Researcher: This site mixes exposed hydrophobic helices with a patch rich in arginine, so a binder faces both greasy and charged surface. The target is an HTH araC/xylS-type domain-containing protein from Nocardia sp. MDA0666.

Target sequence: MVRSLVRQVGELHAGHGDWTAVDFAVAYSSALVLLDGALNHDRTRVAAGGRYANLAARAREVMEIHAGDSRLTPDAVAGLCGCSRRTLHSALTEATGLAPAALLRTIRLDRARRRLSSPLPVDMDTVAHQAGFTTTRRFREAFQRRYGRSPEQMRAELYGP

Starting binder, a two-helix miniprotein: MEEEEVTEDELEDMEISLKVMAEIEEDLAKRVEESGGNDEELLEALRLIREMRSDFREFVERAREELEQ

Structure prediction before any mutation:
């Protein structure tokens, strides 16, 4: 078990040359959770089906409720959940493989995608800000990265010009 | 085309990940000591985490410099 996980982590490490800073951080965080779990699973992990399962569920709920507010940060999520930023990080990476900022961005992008699926007229600046992004440029970059196409392209694919 | 810029919140996540890596390395080093240095699987895990921490620290430093611009 440990040898297989060490090999998997080593393959992620070897493959990082073409990745963005965000991809690298996500991949390393995910690999570290797997490695830590493999090394500690017979001491502590068994106790509750995940040490932080209830916290992770609450944090995801807080994120879903408040994602549209650009002022929501991972620190604010931790505060609303009554835990430290460090504990939030551990809980969410264990449950989802994503660190808090990456998960919040994913939730925001999903909200934006759902808005783009509406037949109502869209303005991309409005979509970006309602999804919780501070700038439309960052929204477009994150959207392109997650979905492989710009928000405008995705909208055109659904409804045509 | 351009890589997505790292945000302050993402940088803080990376900083926390570095701290987690340090804790794993310390735990692995302790386990290696307890095994008398004879567990090849633990030795390889310790070597890997040290390499990953070194590379990730460099990556985080670059991200920090870019954010400061």
């Amino acid at each position: 078990m440990v040898r297989s996980l060490v090999r998997q982590v080593g393959e992620l490490h070897a493959g990082h040359g073409d990745w963005t800073a965000v991809d690298f951080a996500v991949a390393y965080s995910s690999a570290l959770v797997l490695l830590d779990g493999a090394l500690n699973h017979d001491r502590t992990r068994v106790a509750a089906g995940g040490r932080y399962a209830n916290l992770a569920a609450r944090a995801r709920e807080v994120m879903e409720i408040h994602a549209g507010d650009s002022r929501l940060t991972p620190d604010a999520v931790a505060g609303l959940c009554g835990c430290s930023r460090r504990t939030l990080h551990s809980a969410l990476t264990e449950a989802t493989g994503l660190a808090p900022a990456a998960l919040l961005r994913t939730i925001r992008l999903d909200r934006a995608r759902r808005r783009l699926s509406s037949p109502l007229p869209v303005d991309m600046d409005t979509v970006a800000h309602q999804a919780g992004f501070t700038t439309t440029r960052r929204f477009r970059e994150a959207f392109q990265r997650r979905y492989g196409r710009s928000p405008e392209q995705m909208r055109a694919e659904l409804y045509g010009p | 085309m351009e890589e997505e810029e790292v945000t302050e919140d993402e940088l803080e996540d990376m900083e926390i990940s570095l701290k987690v890596m340090a804790e794993i390395e310390e735990d692995l080093a302790k386990r290696v000591e307890e095994s008398g240095g004879n567990d090849e699987e633990l030795l390889e895990a310790l070597r890997l985490i040290r390499e990953m921490r070194s590379d990730f620290r460099e990556f985080v430093e670059r991200a920090r410099e870019e954010l400061e611009q």

Modeller: Every structure and outcome here is predicted by a model, and none is measured. Each mutant carries swaps in the binder and is compared with the running best.

Researcher: What do E4S and D13F do? Loop residue E4 pairs with target R105. D13, in the first helix, pairs with target R85, lies against H89 and A99, and hydrogen-bonds to A101's backbone.

Modeller: The mutant ranks far lower, and the model cannot place it reliably. Phenylalanine cannot replace D13's polar bonds, a plausible cause, though E4's charge disappears too.

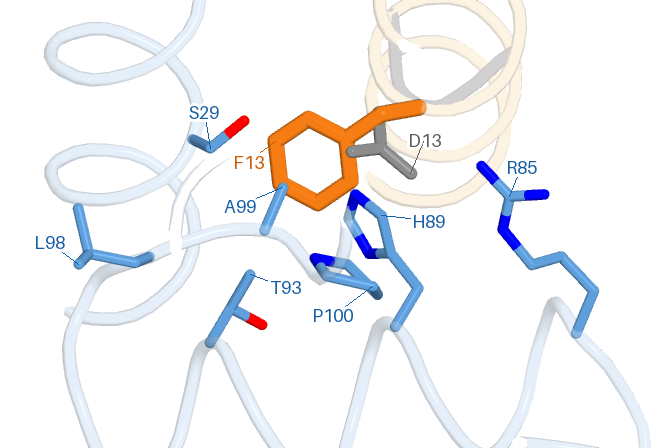
D13F overlaid on the earlier pose near target R85, H89 and A99, with the old side chain gray, the new orange and target residues blue. Here and below, any dashes link polar atoms that lie close in one sampled model; only those that persist from model to model count as bonds in the text.

Researcher: And E4D, E10D and F59V? Both glutamates pair with target R105, while F59, in the second helix, rests on target A21 and F24.

Modeller: A predicted gain, giving a new running best. D10 keeps the salt bridge, V59 keeps both neighbours, and D4 only grazes target R138 and E141. Shorter side chains seem sufficient, but the contacts don't explain the gain.

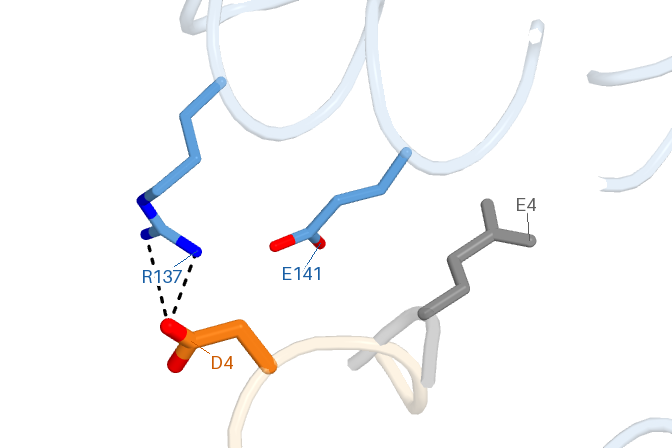
E4D near target R137 and E141, with the old binder overlaid on the new pose.

Researcher: What about M1W, E23R and E41L? M1 has no lasting contact, E23 pairs with target R86, and E41 touches target R3.

Modeller: They are predicted to impair binding. W1 lies along target W19, T20, A21 and F24, and L41 meets target V2, R3 and V6. However, R23 faces R86, and replacing attraction with repulsion may outweigh that packing.

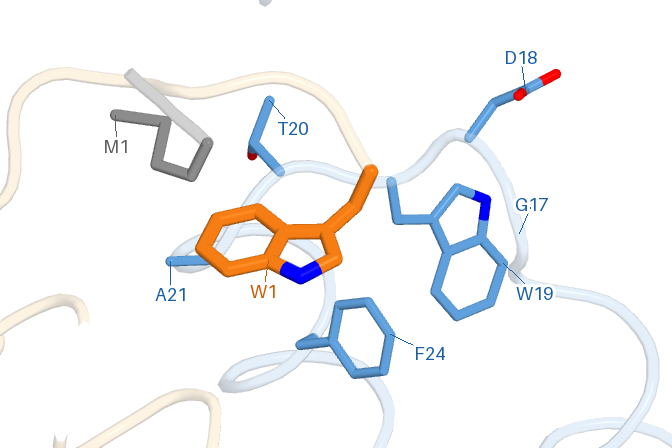
M1W near target W19, T20, A21 and F24, with the old binder overlaid on the new pose.

Researcher: E5S with F56W? E5 forms a salt bridge with target R145, and F56 covers target A25 and Y28.

Modeller: This ranks lower. S5 trades the salt bridge for a hydrogen bond to target E141, and the bulkier W56 keeps only A25. Either lost contact could be responsible.

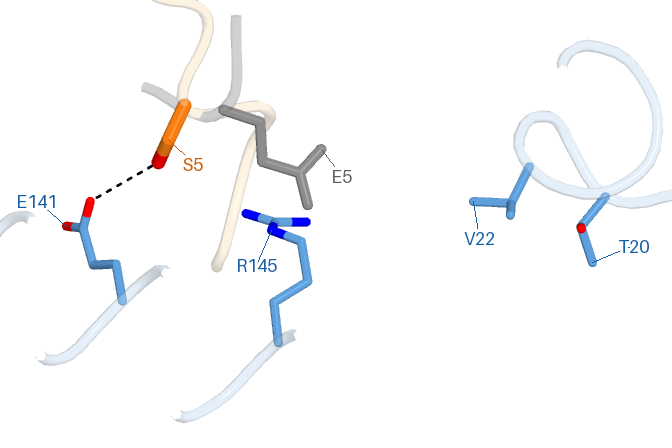
E5S with target T20, V22, E141 and R145.

Researcher: How do I24M and D55N fare? I24 touches target D36, and D55 sits against target H13.

Modeller: They are predicted to stabilize the complex, and both carry forward. M24 reaches target L32 and L35 as well as D36, while N55 stays on H13. Binder V20 also gains target L32, and binder L48 gains L5 and L35. Flexible methionine may fit this hydrophobic surface better, though N55 could contribute.

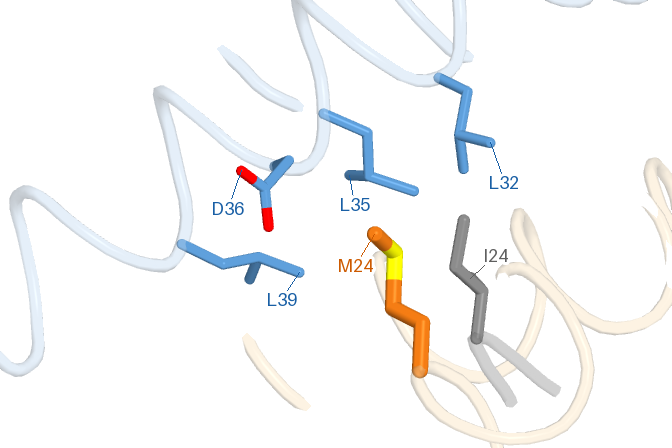
I24M with target L32, L35, D36 and L39.

Researcher: Consider E41Y and R62E. The old residues only brush target V2 and F24, respectively.

Modeller: A large predicted loss. Y41 finds no partner, E62 hydrogen-bonds to target H13, and the binder shifts. Binder D9 loses target P74 and R85, and binder D10 loses R105, which new contacts elsewhere apparently cannot repay.

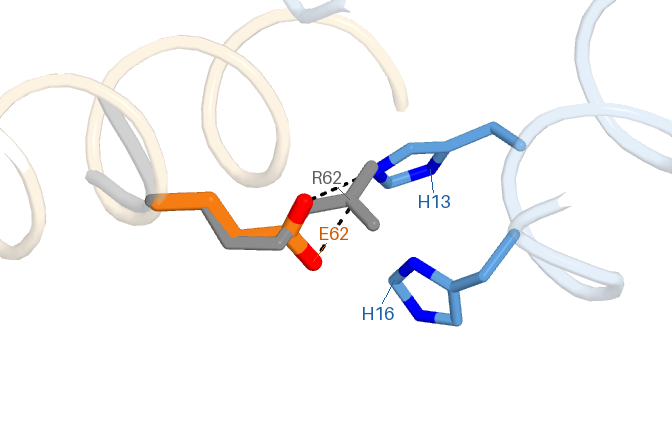
R62E near target H13 and H16, with the old binder overlaid on the new pose.

Researcher: What happens with L48I and A63G? L48 nestles among target L5, V6, V9 and L35, while A63 grazes target A21.

Modeller: The model finds this mutant much less likely to bind. I48 touches only target R3 and V6, G63 still grazes A21, and the binder shifts, again breaking those D9 and D10 contacts. Isoleucine's branching may fit poorly, and glycine may loosen the helix.

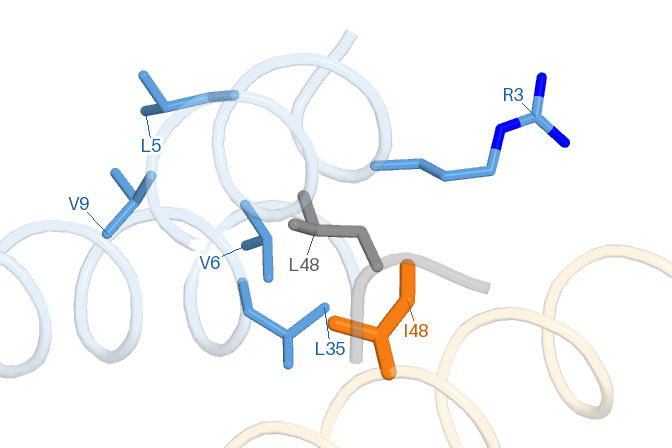
L48I with target R3, L5, V6, V9 and L35.

Researcher: E5W and E23M? E5 lies against target R145, and E23 pairs with target R86.

Modeller: They rank far lower. W5 merely skims target R138, and M23 skims R86. Removing two acids beside arginines probably costs attraction, consistent with the earlier mutants at these positions.

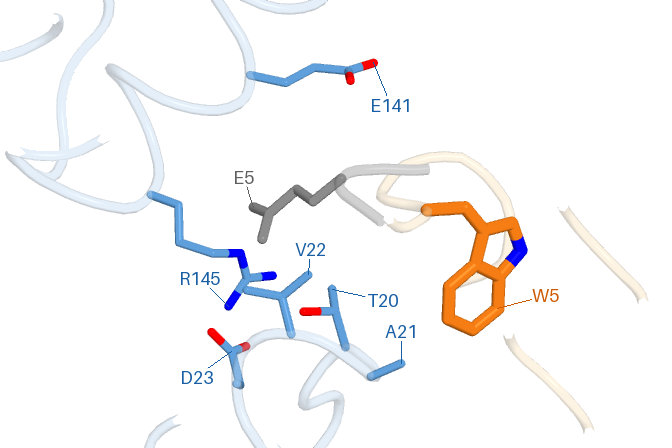
E5W with nearby target residues including V22, E141 and R145.

Researcher: Take E2R, M14V and E44Y. E2 is free of the target, M14 covers target A21, V22 and A25, and E44 brushes target V2 and V6.

Modeller: The predicted loss is large. R2 and Y44 make no lasting contact, V14 retains only A25, and binder L48 loses target L5 and L35. Valine may be too short to cover methionine's patch.

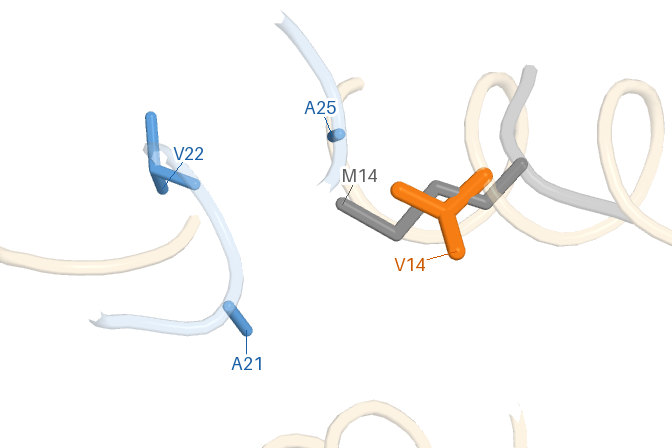
M14V with target A21, V22 and A25.

Researcher: And D13E with L48W? D13 bonds to target R85 and A101's backbone, and L48 sits among target L5, V6, V9 and L35.

Modeller: This ranks far lower, with no dependable placement. Glutamate keeps the charge but may overreach, while tryptophan may crowd leucine's pocket. Their effects can't be separated.

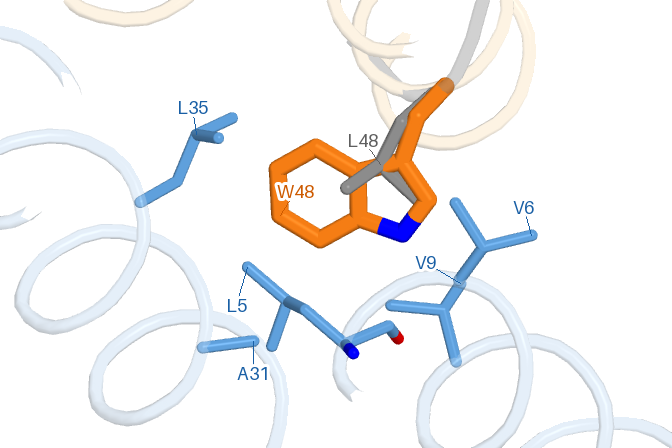
L48W overlaid on the earlier pose near target L5, V6, V9, A31 and L35.

Researcher: What of D13S, M24F and R31Q? D13 has those same bonds, M24 spans target L32, L35 and D36, and R31 lies against target R43, a like charge.

Modeller: Another large predicted loss, with the binder's position uncertain. Serine cannot form the salt bridge, and rigid phenylalanine may fit poorly. Three different D13 replacements accompany large losses, suggesting aspartate matters, although none comes alone.

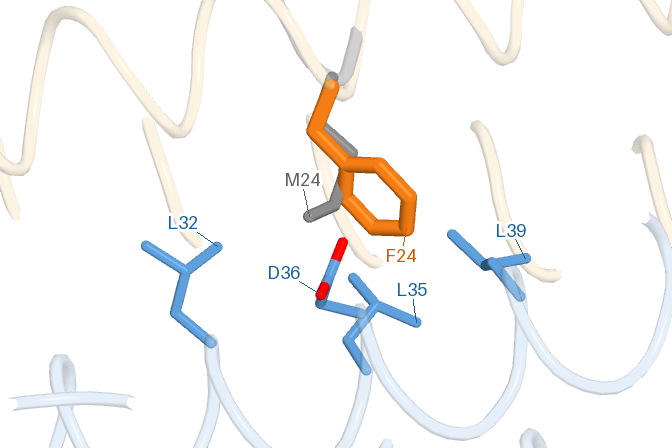
M24F overlaid on the earlier pose near target L32, L35, D36 and L39.

Researcher: E3W, N55L and E66W? E3 brushes target R137 and E141, N55 touches target H13, and E66 grazes target A21.

Modeller: The ranking is essentially unchanged, so the running best stays. W3 meets target A21, L55 moves to target F24, and W66 has no partner. Binder M1 gains contacts while V20, L48 and I49 each lose one, so the changes may cancel.

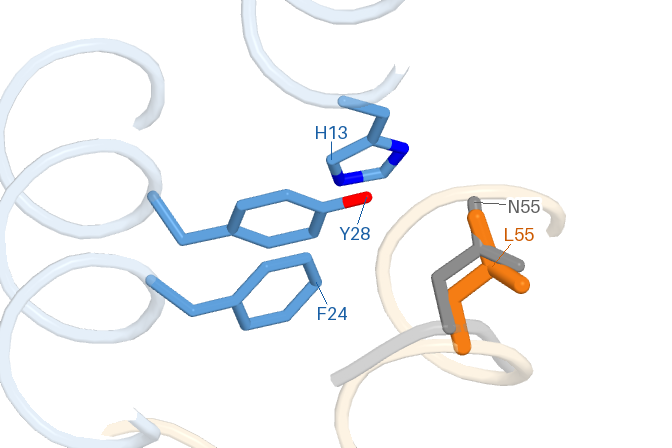
N55L with target H13, F24 and Y28.

Researcher: How about S17T and V20K? S17 hydrogen-bonds to target H89, and V20 touches target L32.

Modeller: They are predicted to improve binding and join the running best. T17 hydrogen-bonds to target S29 and H89, and K20 reaches H89 and S90. These positions border polar target residues, so added hydrogen bonds plausibly outweigh valine's lost packing.

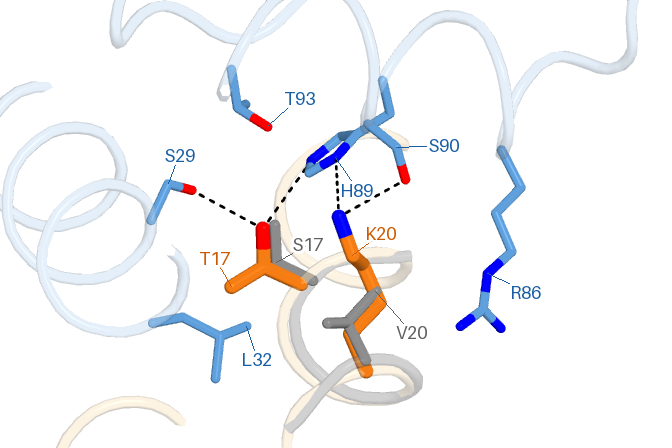
V20K and S17T with target residues including S29, L32, H89 and S90.

Researcher: E44L and F56M? E44 touches target R3, and F56 covers target A25 and Y28.

Modeller: The prediction hardly moves, and neither is kept. L44 grazes target V2 and R3, while M56 holds both of phenylalanine's partners. An aromatic ring seems unnecessary there.

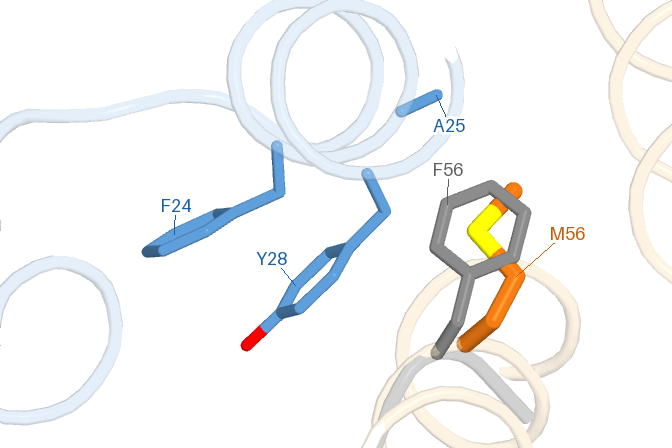
F56M with target F24, A25 and Y28.

Researcher: What do M14E and R31Y do? M14 covers target A21, V22 and A25, and R31 now hydrogen-bonds to target N40.

Modeller: They are predicted to destabilize the complex considerably. E14 retains only A25, and Y31 loses touch with the target. A charge probably suits that hydrophobic patch poorly, and, as with valine, coverage shrinks. R31's lost bond may also count.

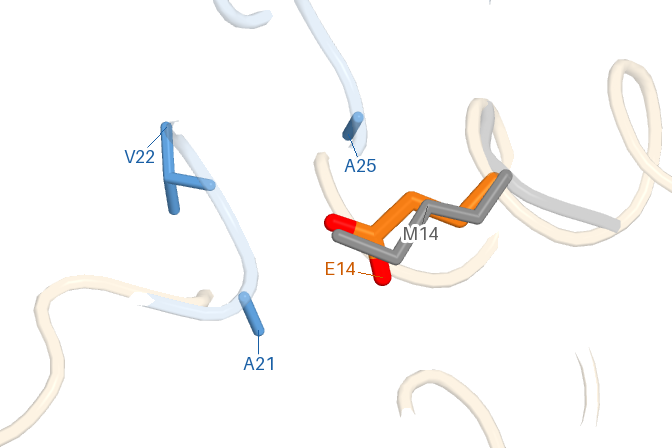
M14E with target A21, V22 and A25.

Researcher: E3F, K19E and R50K? E3 skims target E141, K19 sits near the like charge of target R86, and R50 has no target partner.

Modeller: No appreciable predicted change, so none is kept. E19 forms a salt bridge with R86, while F3 and K50 make no lasting contact. An extra, probably exposed, ion pair need not bring a gain.

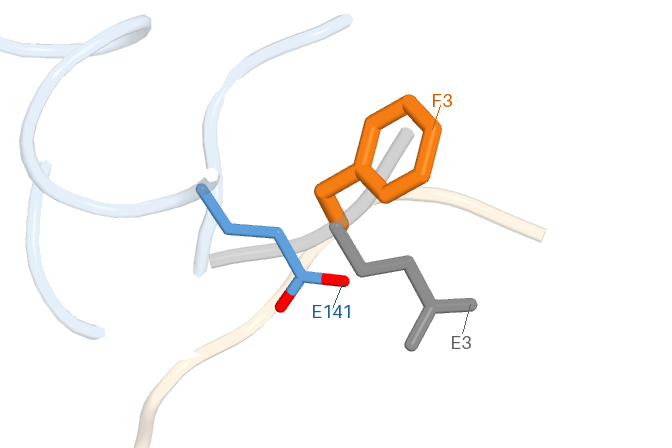
E3F with target E141.

Researcher: And E3F with L43V? E3 skims target E141, and L43 is clear of the target.

Modeller: This ranks about level and is set aside. Neither new residue engages the target, although binder D4 gains a salt bridge with target R145. Both positions appear tolerant.

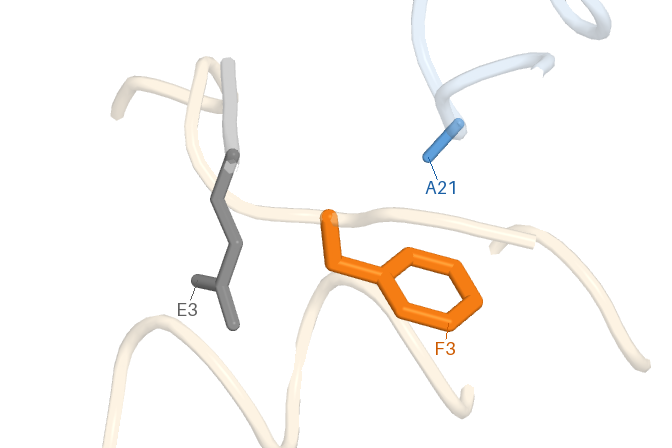
E3F near target A21, with the old binder overlaid on the new pose.

Researcher: What about E44L with E66A? E44 touches target R3, and E66 has no lasting contact.

Modeller: This ranks higher and becomes the running best. L44 settles against target V2 and R3, while A66 stays clear. Leucine may add hydrophobic packing and alanine may favor the helix. Since E44L brings no gain alongside F56M, it cannot take the credit alone.

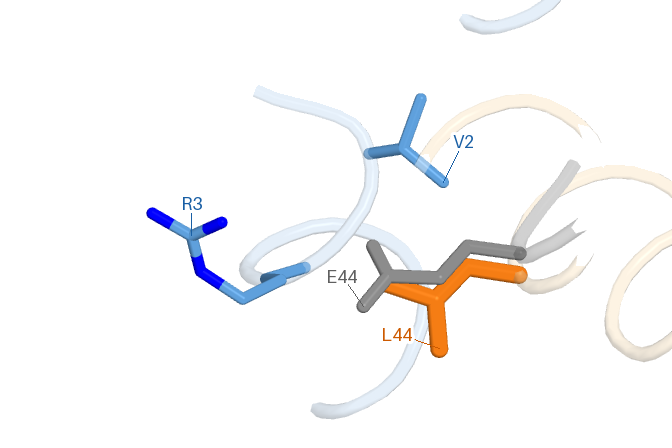
E44L with target V2 and R3.

Researcher: E12I and L42F? E12 pairs with target R85 but lies near the acidic target D75, and L42 brushes target L39.

Modeller: The result is neutral by the model, and neither carries forward. I12 still touches R85, F42 rests on L39, and binder D9 gains a salt bridge with R85. That bridge and the relieved repulsion may offset E12's lost pairing.

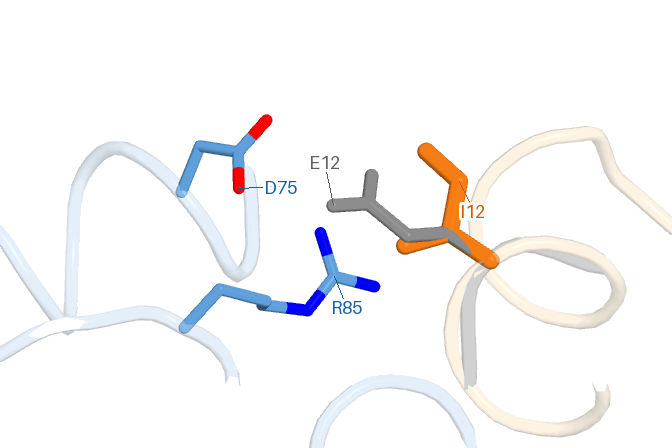
E12I with target D75 and R85.

Researcher: Which design is best overall, and what does this target want?

Modeller: The best carries E4D, E10D, S17T, V20K, I24M, D55N, F59V, E44L and E66A. It ranks far above the start, with a confidently predicted interface.

Final sequence: MEEDEVTEDDLEDMEITLKKMAEMEEDLAKRVEESGGNDEELLLALRLIREMRSNFREVVERAREALEQ

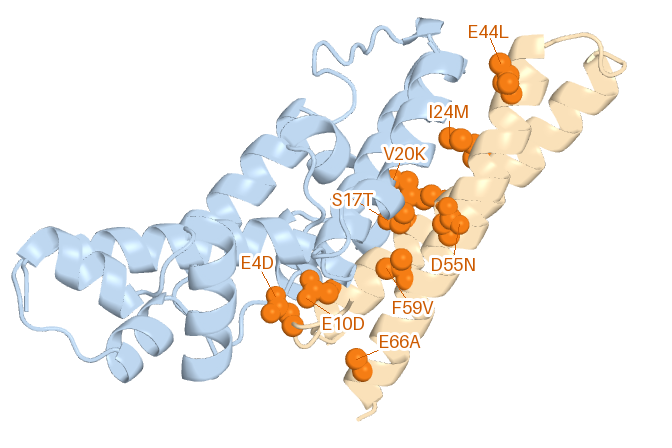
The whole final complex, with the target pale blue, the binder pale orange and side chains differing from the start as orange spheres.

Modeller: The predictions favor acids facing the target's arginines: binder D10 at R105, D13 at R85 and E23 at R86. Beside these, they favor hydrogen bonding from binder T17 and K20 to target H89 and S90.

On the hydrophobic surface, they favor fitted nonpolar side chains. Binder M14 covers target A21, V22 and A25, while binder M21, M24 and M52 gather around target L32. Binder L48 sits among target L5, V6, V9 and L35, and phenylalanine or methionine at binder position 56 covers target A25 and Y28.

Because the swaps come in groups, individual assignments remain inferences. Still, the predictions argue against replacing binder D13 or L48, shortening or charging M14, removing E23's negative charge, or adding bulky aromatics simply to gain contact.